Interviewer: This site on 6-phosphogluconolactonase is mostly loops, mixing acidic and basic side chains with small nonpolar patches. How does a minibinder match such varied chemistry?

The target: MKQSIYESAEQLNQQFASRIAGLLEQGIAETGRASLVVSGGRTPQGMFKQLSEMDIDWSKVVITLADERWVPLSDDASNEKMVREHLLVNKASQASFVGLKNSAEQATDGVAQCNQAFDSIPTPFDVLILGMGEDGHTASLFPCSEQLSQGLDLSNQSHYIAVQPTTAPNWRMSLTLRALLDSKNTFVHLVGDSKRQVFEQALAGDDETEMPIRAVLKQSDVELVWAP

The starting binder: SEPTTGEKLFNKMLEILKEYGVDLEKIKDDIKKMKEYLKGRNYHKFFDTLKEALINYYKALGYSDKEAEEKAKKIMYEVQKFGDEVIN

In silico complex, binder last:
Amino acid sequence: MKQSIYESAEQLNQQFASRIAGLLEQGIAETGRASLVVSGGRTPQGMFKQLSEMDIDWSKVVITLADERWVPLSDDASNEKMVREHLLVNKASQASFVGLKNSAEQATDGVAQCNQAFDSIPTPFDVLILGMGEDGHTASLFPCSEQLSQGLDLSNQSHYIAVQPTTAPNWRMSLTLRALLDSKNTFVHLVGDSKRQVFEQALAGDDETEMPIRAVLKQSDVELVWAP
Amino acid sequence: SEPTTGEKLFNKMLEILKEYGVDLEKIKDDIKKMKEYLKGRNYHKFFDTLKEALINYYKALGYSDKEAEEKAKKIMYEVQKFGDEVIN
């Protein structure tokens, strides 16, 4: 598999952002629109700032999330809040954003509305950027959750699944594996030695229920983007 | 030497248990199992063990099943919140 190894997070942030911008421009040139799927957490924030300043036609870009915590948008745990604060700024403020959190009180009741909103997102996704937890989860496809097998089931027609992890708080809304695989360019963005060791463990085994990221690694051309 | 994610989570769990007044001696066998699960990065079994240990602890103190579950849930939420920060 392809691996892009950087000397520092600063170098990674600049070069990865430039590459994402180029892929989005290519998508715009090919079809008139492009889609970018991102994850939350601290890892992407520096890269998001660099990407937000790139000179592309952001009015033709749709940004969405791979997963979301089922909390109010004002909550610090909200991925939408983080993306609006760090990515949907500067030149990228012109992009359209499709969030996952909606007015349904329970995440399970929100799936239908998420699927309806999905129709506005260009597919295959031009760029999908995933993280990985030390438990091997990606998006919110957690090894601990009762919903994992449904989320990994390629016959599942839903683009989204509500997930309750037992290792983290809050219900989650996640893209299903089927939706994640419908991507032109898939990246796993990791920082630090611990995440690198877990990623190597993921590559060394086959059990997708033990480490759900394996389902993405085995069924798509994933590129690792990593810095110490 | 830098503590591992498992060591960070284990130490934080002990801190939270003490803050809630949990008598660690009464759940020492579960604590030993949890330490081993974290060494193997088995976060799922760590949290399952903690939840059952706390429910059983409060039931042994005389709380009803419902009360024990509610008390365990409060502690679980704080440990899970920290776990989300260090695992994710």
């Amino acid at each position: 598999m392809k691996q892009s190894i950087y000397e520092s997070a600063e170098q990674l942030n600049q070069q990865f952002a430039s590459r994402i911008a180029g892929l989005l421009e290519q998508g715009i040139a090919e079809t008139g629109r492009a889609s970018l799927v991102v994850s939350g957490g601290r890892t992407p924030q520096g890269m998001f700032k660099q990407l937000s300043e790139m000179d592309i036609d952001w009015s033709k870009v749709v940004i969405t999330l791979a997963d979301e915590r089922w909390v109010p948008l004002s909550d610090d745990a909200s991925n939408e809040k983080m993306v609006r604060e760090h990515l949907l700024v500067n030149k990228a403020s012109q992009a359209s954003f499709v969030g996952l959190k909606n007015s349904a009180e329970q995440a399970t009741d929100g799936v239908a509305q998420c699927n309806q909103a999905f129709d506005s997102i260009p597919t295959p996704f031009d760029v999908l950027i995933l993280g990985m937890g030390e438990d091997g989860h990606t998006a919110s496809l957690f090894p601990c959750s009762e919903q994992l097998s449904q989320g990994l089931d390629l016959s599942n027609q839903s683009h989204y699944i509500a997930v309750q992890p037992t290792t983290a708080p809050n219900w989650r809304m996640s893209l299903t594996l089927r939706a994640l695989l419908d991507s032109k360019n898939t990246f796993v963005h990791l920082v630090g030695d611990s995440k690198r060791q877990v990623f190597e463990q993921a590559l060394a085994g086959d059990d997708e229920t033990e480490m759900p990221i394996r389902a993405v690694l085995k069924q798509s051309d994933v590129e690792l983007v990593w810095a110490p | 030497s830098e503590p591992t994610t498992g060591e960070k989570l284990f130490n934080k769990m002990l801190e939270i248990l003490k803050e809630y007044g949990v008598d660690l001696e009464k759940i020492k066998d579960d604590i030993k199992k949890m330490k081993e699960y974290l060494k193997g990065r088995n976060y799922h079994k760590f949290f399952d063990t903690l939840k059952e240990a706390l429910i059983n602890y409060y039931k042994a103190l005389g709380y009803s099943d419902k009360e024990a579950e509610e008390k365990a849930k409060k502690i679980m939420y704080e440990v899970q919140k920290f776990g989300d920060e260090v695992i994710n």

Designer: Structures and outcomes here are computed rather than measured, with each effect judged by comparing predicted interfaces. Each design edits the best binder so far, the template.

Interviewer: Take Y43->Q/F47->Y. On binder helix 3, Y43 hydrogen-bonds to target E134 and touches D135, while F47 rests against target T167.

Designer: The modelled interface deteriorates sharply, leaving no reliable placement. Losing the ring at 43 or adding a hydroxyl at 47 could be responsible.

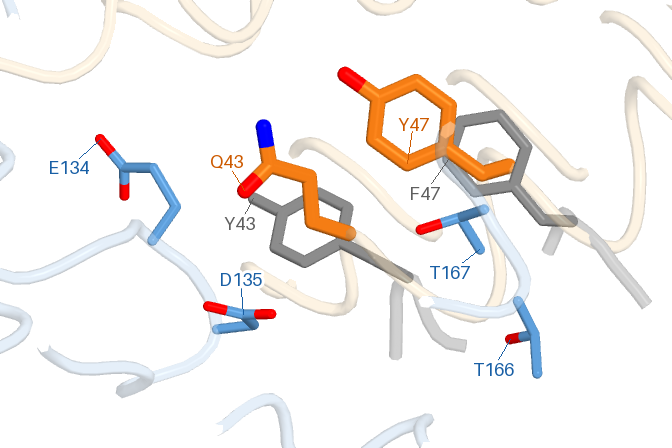
Y43->Q/F47->Y, with old side chains gray, new ones orange, and target E134, D135, T166 and T167 blue. Only one of the repeated predictions is pictured each time, with dashes for its possible hydrogen bonds; the text counts only contacts that most of the models share.

Interviewer: And R41->G/H44->Y/Q80->R? R41 touches target V198, H44 meets target C144, and Q80 hydrogen-bonds to the target's T166 backbone while lying against T167 and A168.

Designer: The modelled interaction gets much weaker. Y44 and R80 keep their predecessors' contacts, but G41 makes no lasting one. Glycine may loosen the binder's loop, though the larger replacements could also fit poorly.

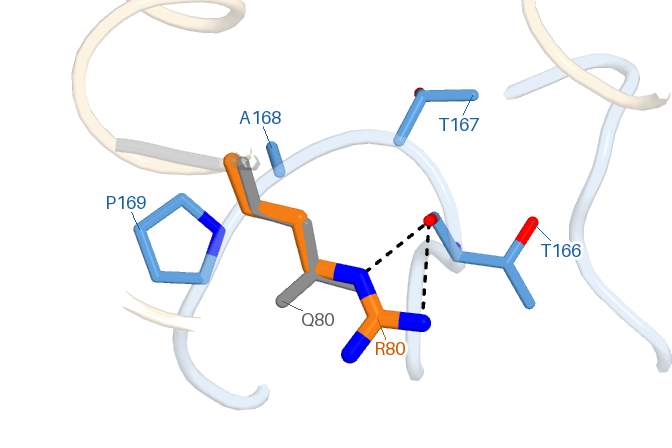
Q80->R beside target T166 to P169.

Interviewer: What about F47->I/Q80->M/I87->F? F47 and Q80 share target T167; I87 touches target E134 and D135, bonding backbone to backbone with E134.

Designer: That is predicted to be very damaging. The hydrogen bonds from 80 and 87 disappear, as do those from binder Y43 and N88. Methionine cannot replace glutamine's polar amide, and the wider losses suggest a shifted fit.

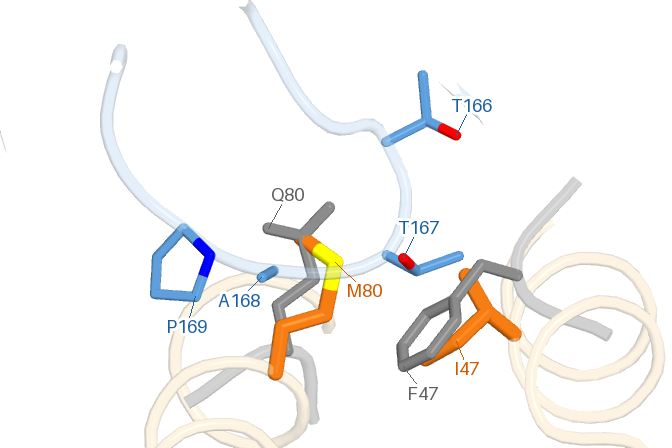
Q80->M/F47->I beside target T166 to P169.

Interviewer: F47->W/Q80->L/D84->M changes both those T167 contacts, plus D84, which forms salt bridges with target R69 and R172.

Designer: It is predicted to be strongly deleterious, with no dependable binding arrangement. Nonpolar replacements probably leave the target's arginines and T166 backbone without partners.

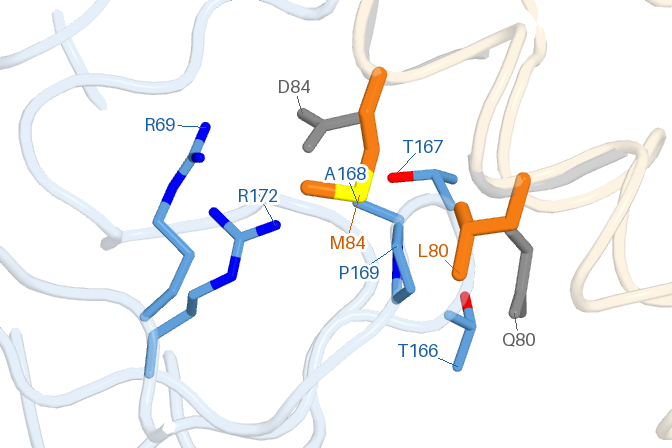
D84->M/Q80->L overlaid on the template's pose, near target R69, R172 and T166 to P169.

Interviewer: How about T5->S/D84->Y/I87->K? T5 and I87 both hydrogen-bond to target E134, and D84 pairs with the arginines.

Designer: The modelled interface deteriorates greatly, and the binder's position becomes uncertain. Removing an acid and adding lysine near the target's arginines plausibly spoils the charge match.

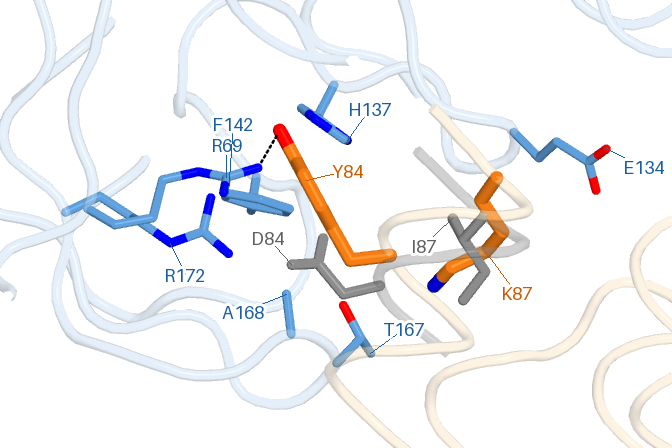
D84->Y/I87->K near target R69, E134, H137 and R172.

Interviewer: Q80->T/D84->H alters the partners of the target's T166 backbone and arginine pair. What follows?

Designer: A much weaker modelled interaction. T80 still packs but loses the backbone bond, perhaps being too short. H84 hydrogen-bonds to both arginines and touches target F142, yet a mostly neutral histidine probably cannot substitute for a negative charge.

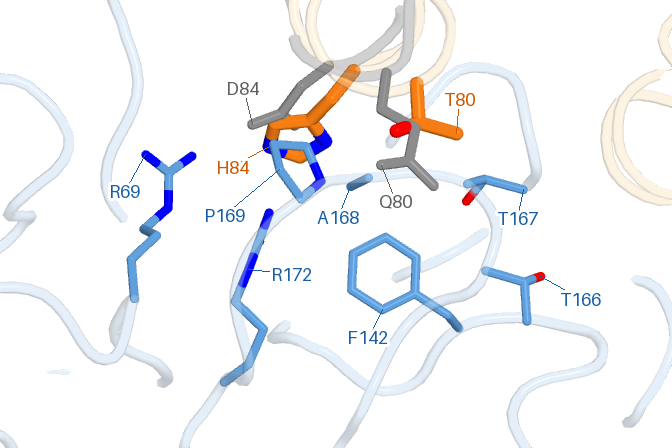
Q80->T/D84->H near target R69, F142, T166 and R172.

Interviewer: And H44->D/I87->F, where H44 touches target C144 and I87 touches target E134 and D135?

Designer: The pair is predicted to be highly damaging. The C144 and E134 contacts survive, and hydrogen bonds to target S194 and K195 appear, while F87 misses D135 and binder Q80 leaves T167. These mixed changes don't readily explain so large a drop.

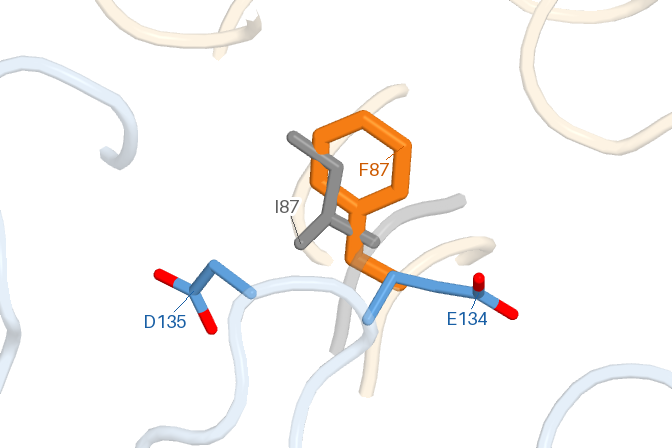
I87->F beside target E134 and D135.

Interviewer: Consider Y43->F/I87->A/N88->G. Y43 and I87 hydrogen-bond to target E134; N88 bonds to target H137 and, through its backbone, K195.

Designer: This is predicted to be advantageous and becomes the template. F43 keeps its packing without the hydroxyl bond. A87 and G88 keep their backbone bonds, although the H137 contact goes. Binder R41 gains a salt bridge with E134. Smaller side chains may let that pair form, but no single edit can be credited.

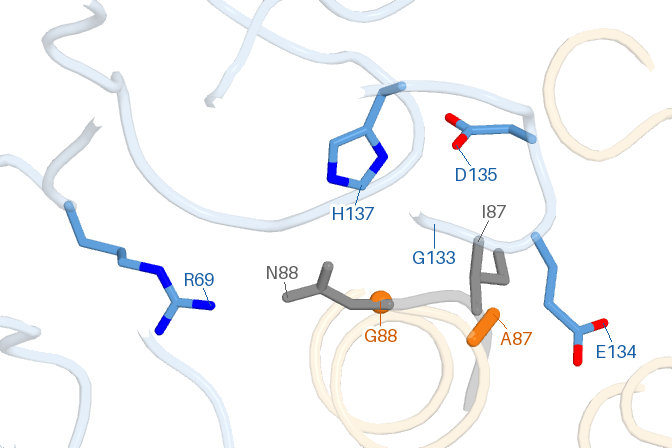
N88->G/I87->A near target G133, E134, D135 and H137.

Interviewer: From there, F47->R/Y77->A/A87->E? The old residues touch target T167, P169 and E134, respectively.

Designer: The modelled interaction gets far weaker, with no trustworthy pose. Glutamate may repel E134, and alanine removes a ring suited to covering proline.

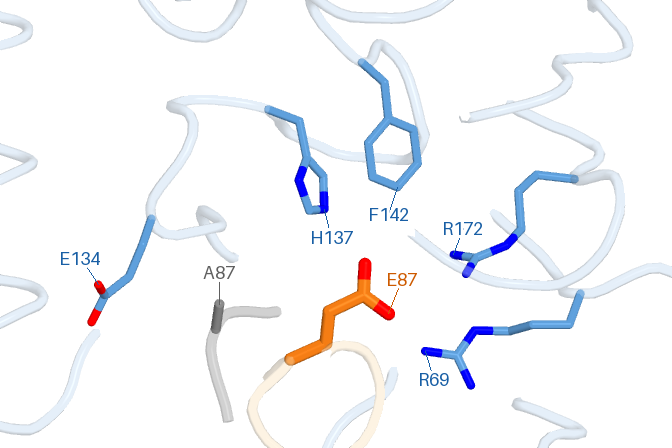
A87->E overlaid on the template's pose, near target R69, E134, H137 and R172.

Interviewer: What of R41->Y/F47->V/D48->N? R41 now engages target E134, Q197 and V198, F47 meets target T167, and D48 only grazes target T166.

Designer: Together they are predicted to be severely deleterious, and the docking is unresolved. Tyrosine cannot supply arginine's salt bridge, which is one plausible cause.

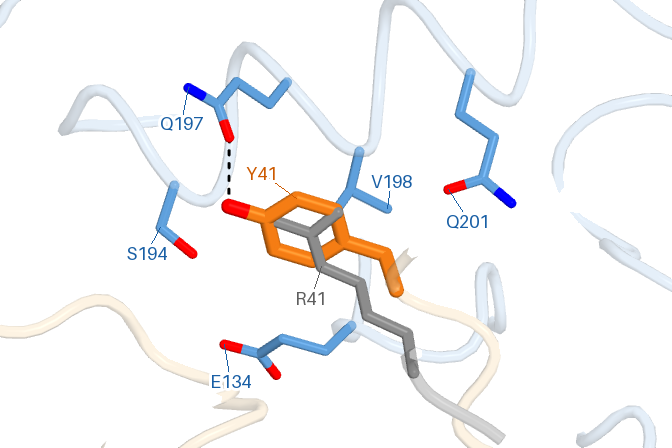
R41->Y near target E134, S194, Q197 and V198.

Interviewer: And F47->N/D48->S, at those same contacts with target T167 and T166?

Designer: The modelled interface improves, so both edits enter the template. N47 still touches T167, while S48 has no persistent contact. Binder F43 now reaches T167 and binder H44 hydrogen-bonds to T166, though D84 loses target P169. Less bulk may let helix 3 settle against the threonines.

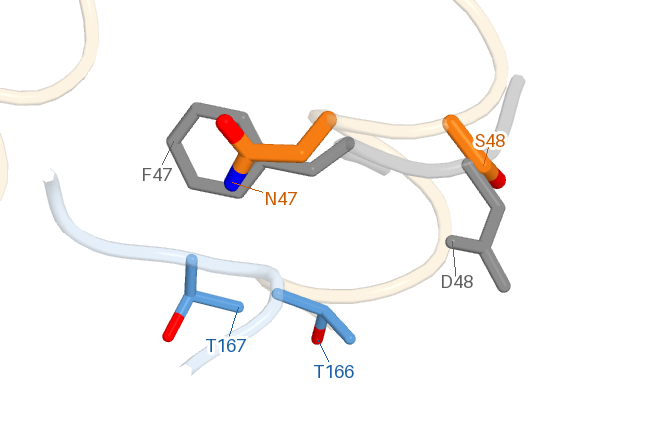
F47->N/D48->S beside target T166 and T167.

Interviewer: How does N47->T/Y77->A/Q80->R fare? These residues meet the target's T167, P169 and T166 backbone, respectively.

Designer: It is predicted to be very damaging, and no clear placement emerges. Changing three contacts on one target loop may remove too much support.

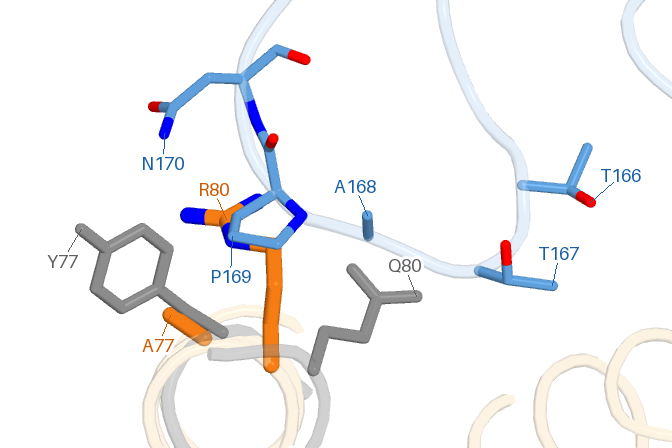
Q80->R/Y77->A overlaid on the template's pose, near target T166 to N170.

Interviewer: Take Q80->D/E85->W. Q80 bonds to the target's T166 backbone, and E85 just brushes target R42.

Designer: The modelled interface deteriorates badly, leaving contacts uncertain. Aspartate is shorter than glutamine and lacks its hydrogen-bond donor, which may matter, as may tryptophan's bulk.

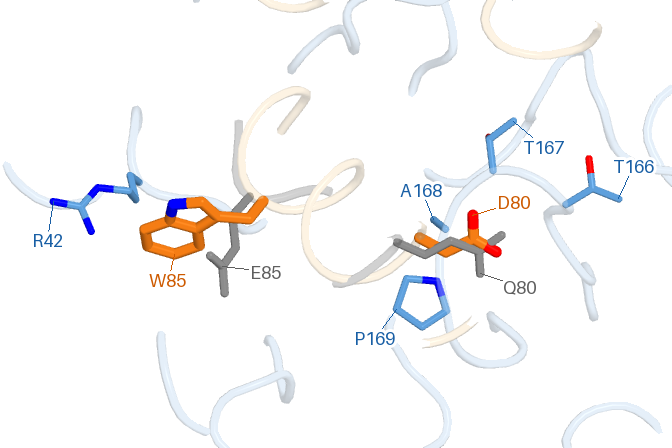
Q80->D/E85->W near target R42 and T166 to P169.

Interviewer: What about Y77->F/D84->R/A87->L, at the contacts with target P169, the arginine pair and E134?

Designer: The modelled interaction gets much weaker, without a credible pose. An arginine facing two others suggests repulsion, although the accompanying edits may contribute.

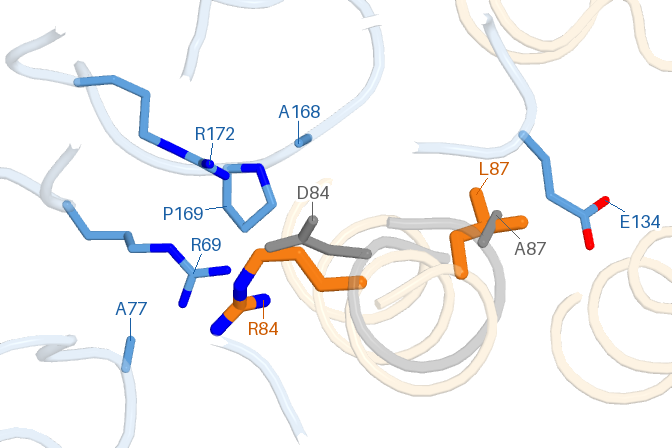
D84->R/A87->L overlaid on the template's pose, near target R69, E134 and R172.

Interviewer: And N47->S/D84->S? N47 touches target T167, while D84 bridges target R69 and R172.

Designer: That is predicted to be strongly deleterious, and the binder cannot be placed reliably. Serine is small, so lost charge or contact seems likelier than crowding.

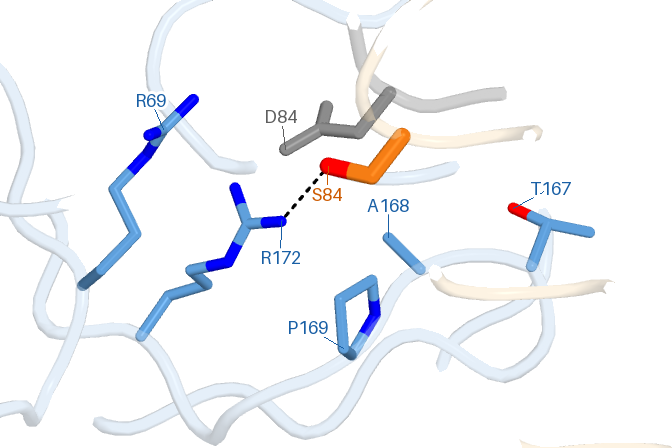
D84->S near target R69, A168 and R172.

Interviewer: Which design comes out best overall?

Designer: The predictions favor the one carrying Y43->F/F47->N/D48->S/I87->A/N88->G, whose interface is modelled with confidence: SEPTTGEKLFNKMLEILKEYGVDLEKIKDDIKKMKEYLKGRNFHKFNSTLKEALINYYKALGYSDKEAEEKAKKIMYEVQKFGDEVAG

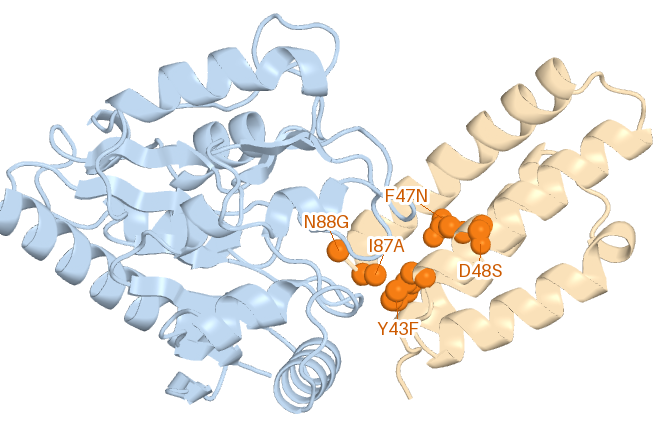
The final complex, with the target pale blue, the binder pale orange, and side chains that differ from the start as orange spheres.

Interviewer: So what does this target want from a binder?

Designer: The predictions favor aspartate at 84 facing target R69 and R172, glutamine at 80 reaching the target's T166 backbone, and arginine at 41 pairing with target E134, which binder T5 also hydrogen-bonds. Around these, the favored design has rings: F43 against target E134 and D135, H44 against target C144 and T166, and Y77 over target P169.

Small residues appear to suit 87 and 88, where the backbone does the bonding, and the polar pair N47 and S48 is preferred beside the target's threonines. Avoid removing the charge at 41 or 84, replacing the amide at 80, or putting large or charged groups at 87. Every design changes several positions at once, so each of these preferences remains an inference.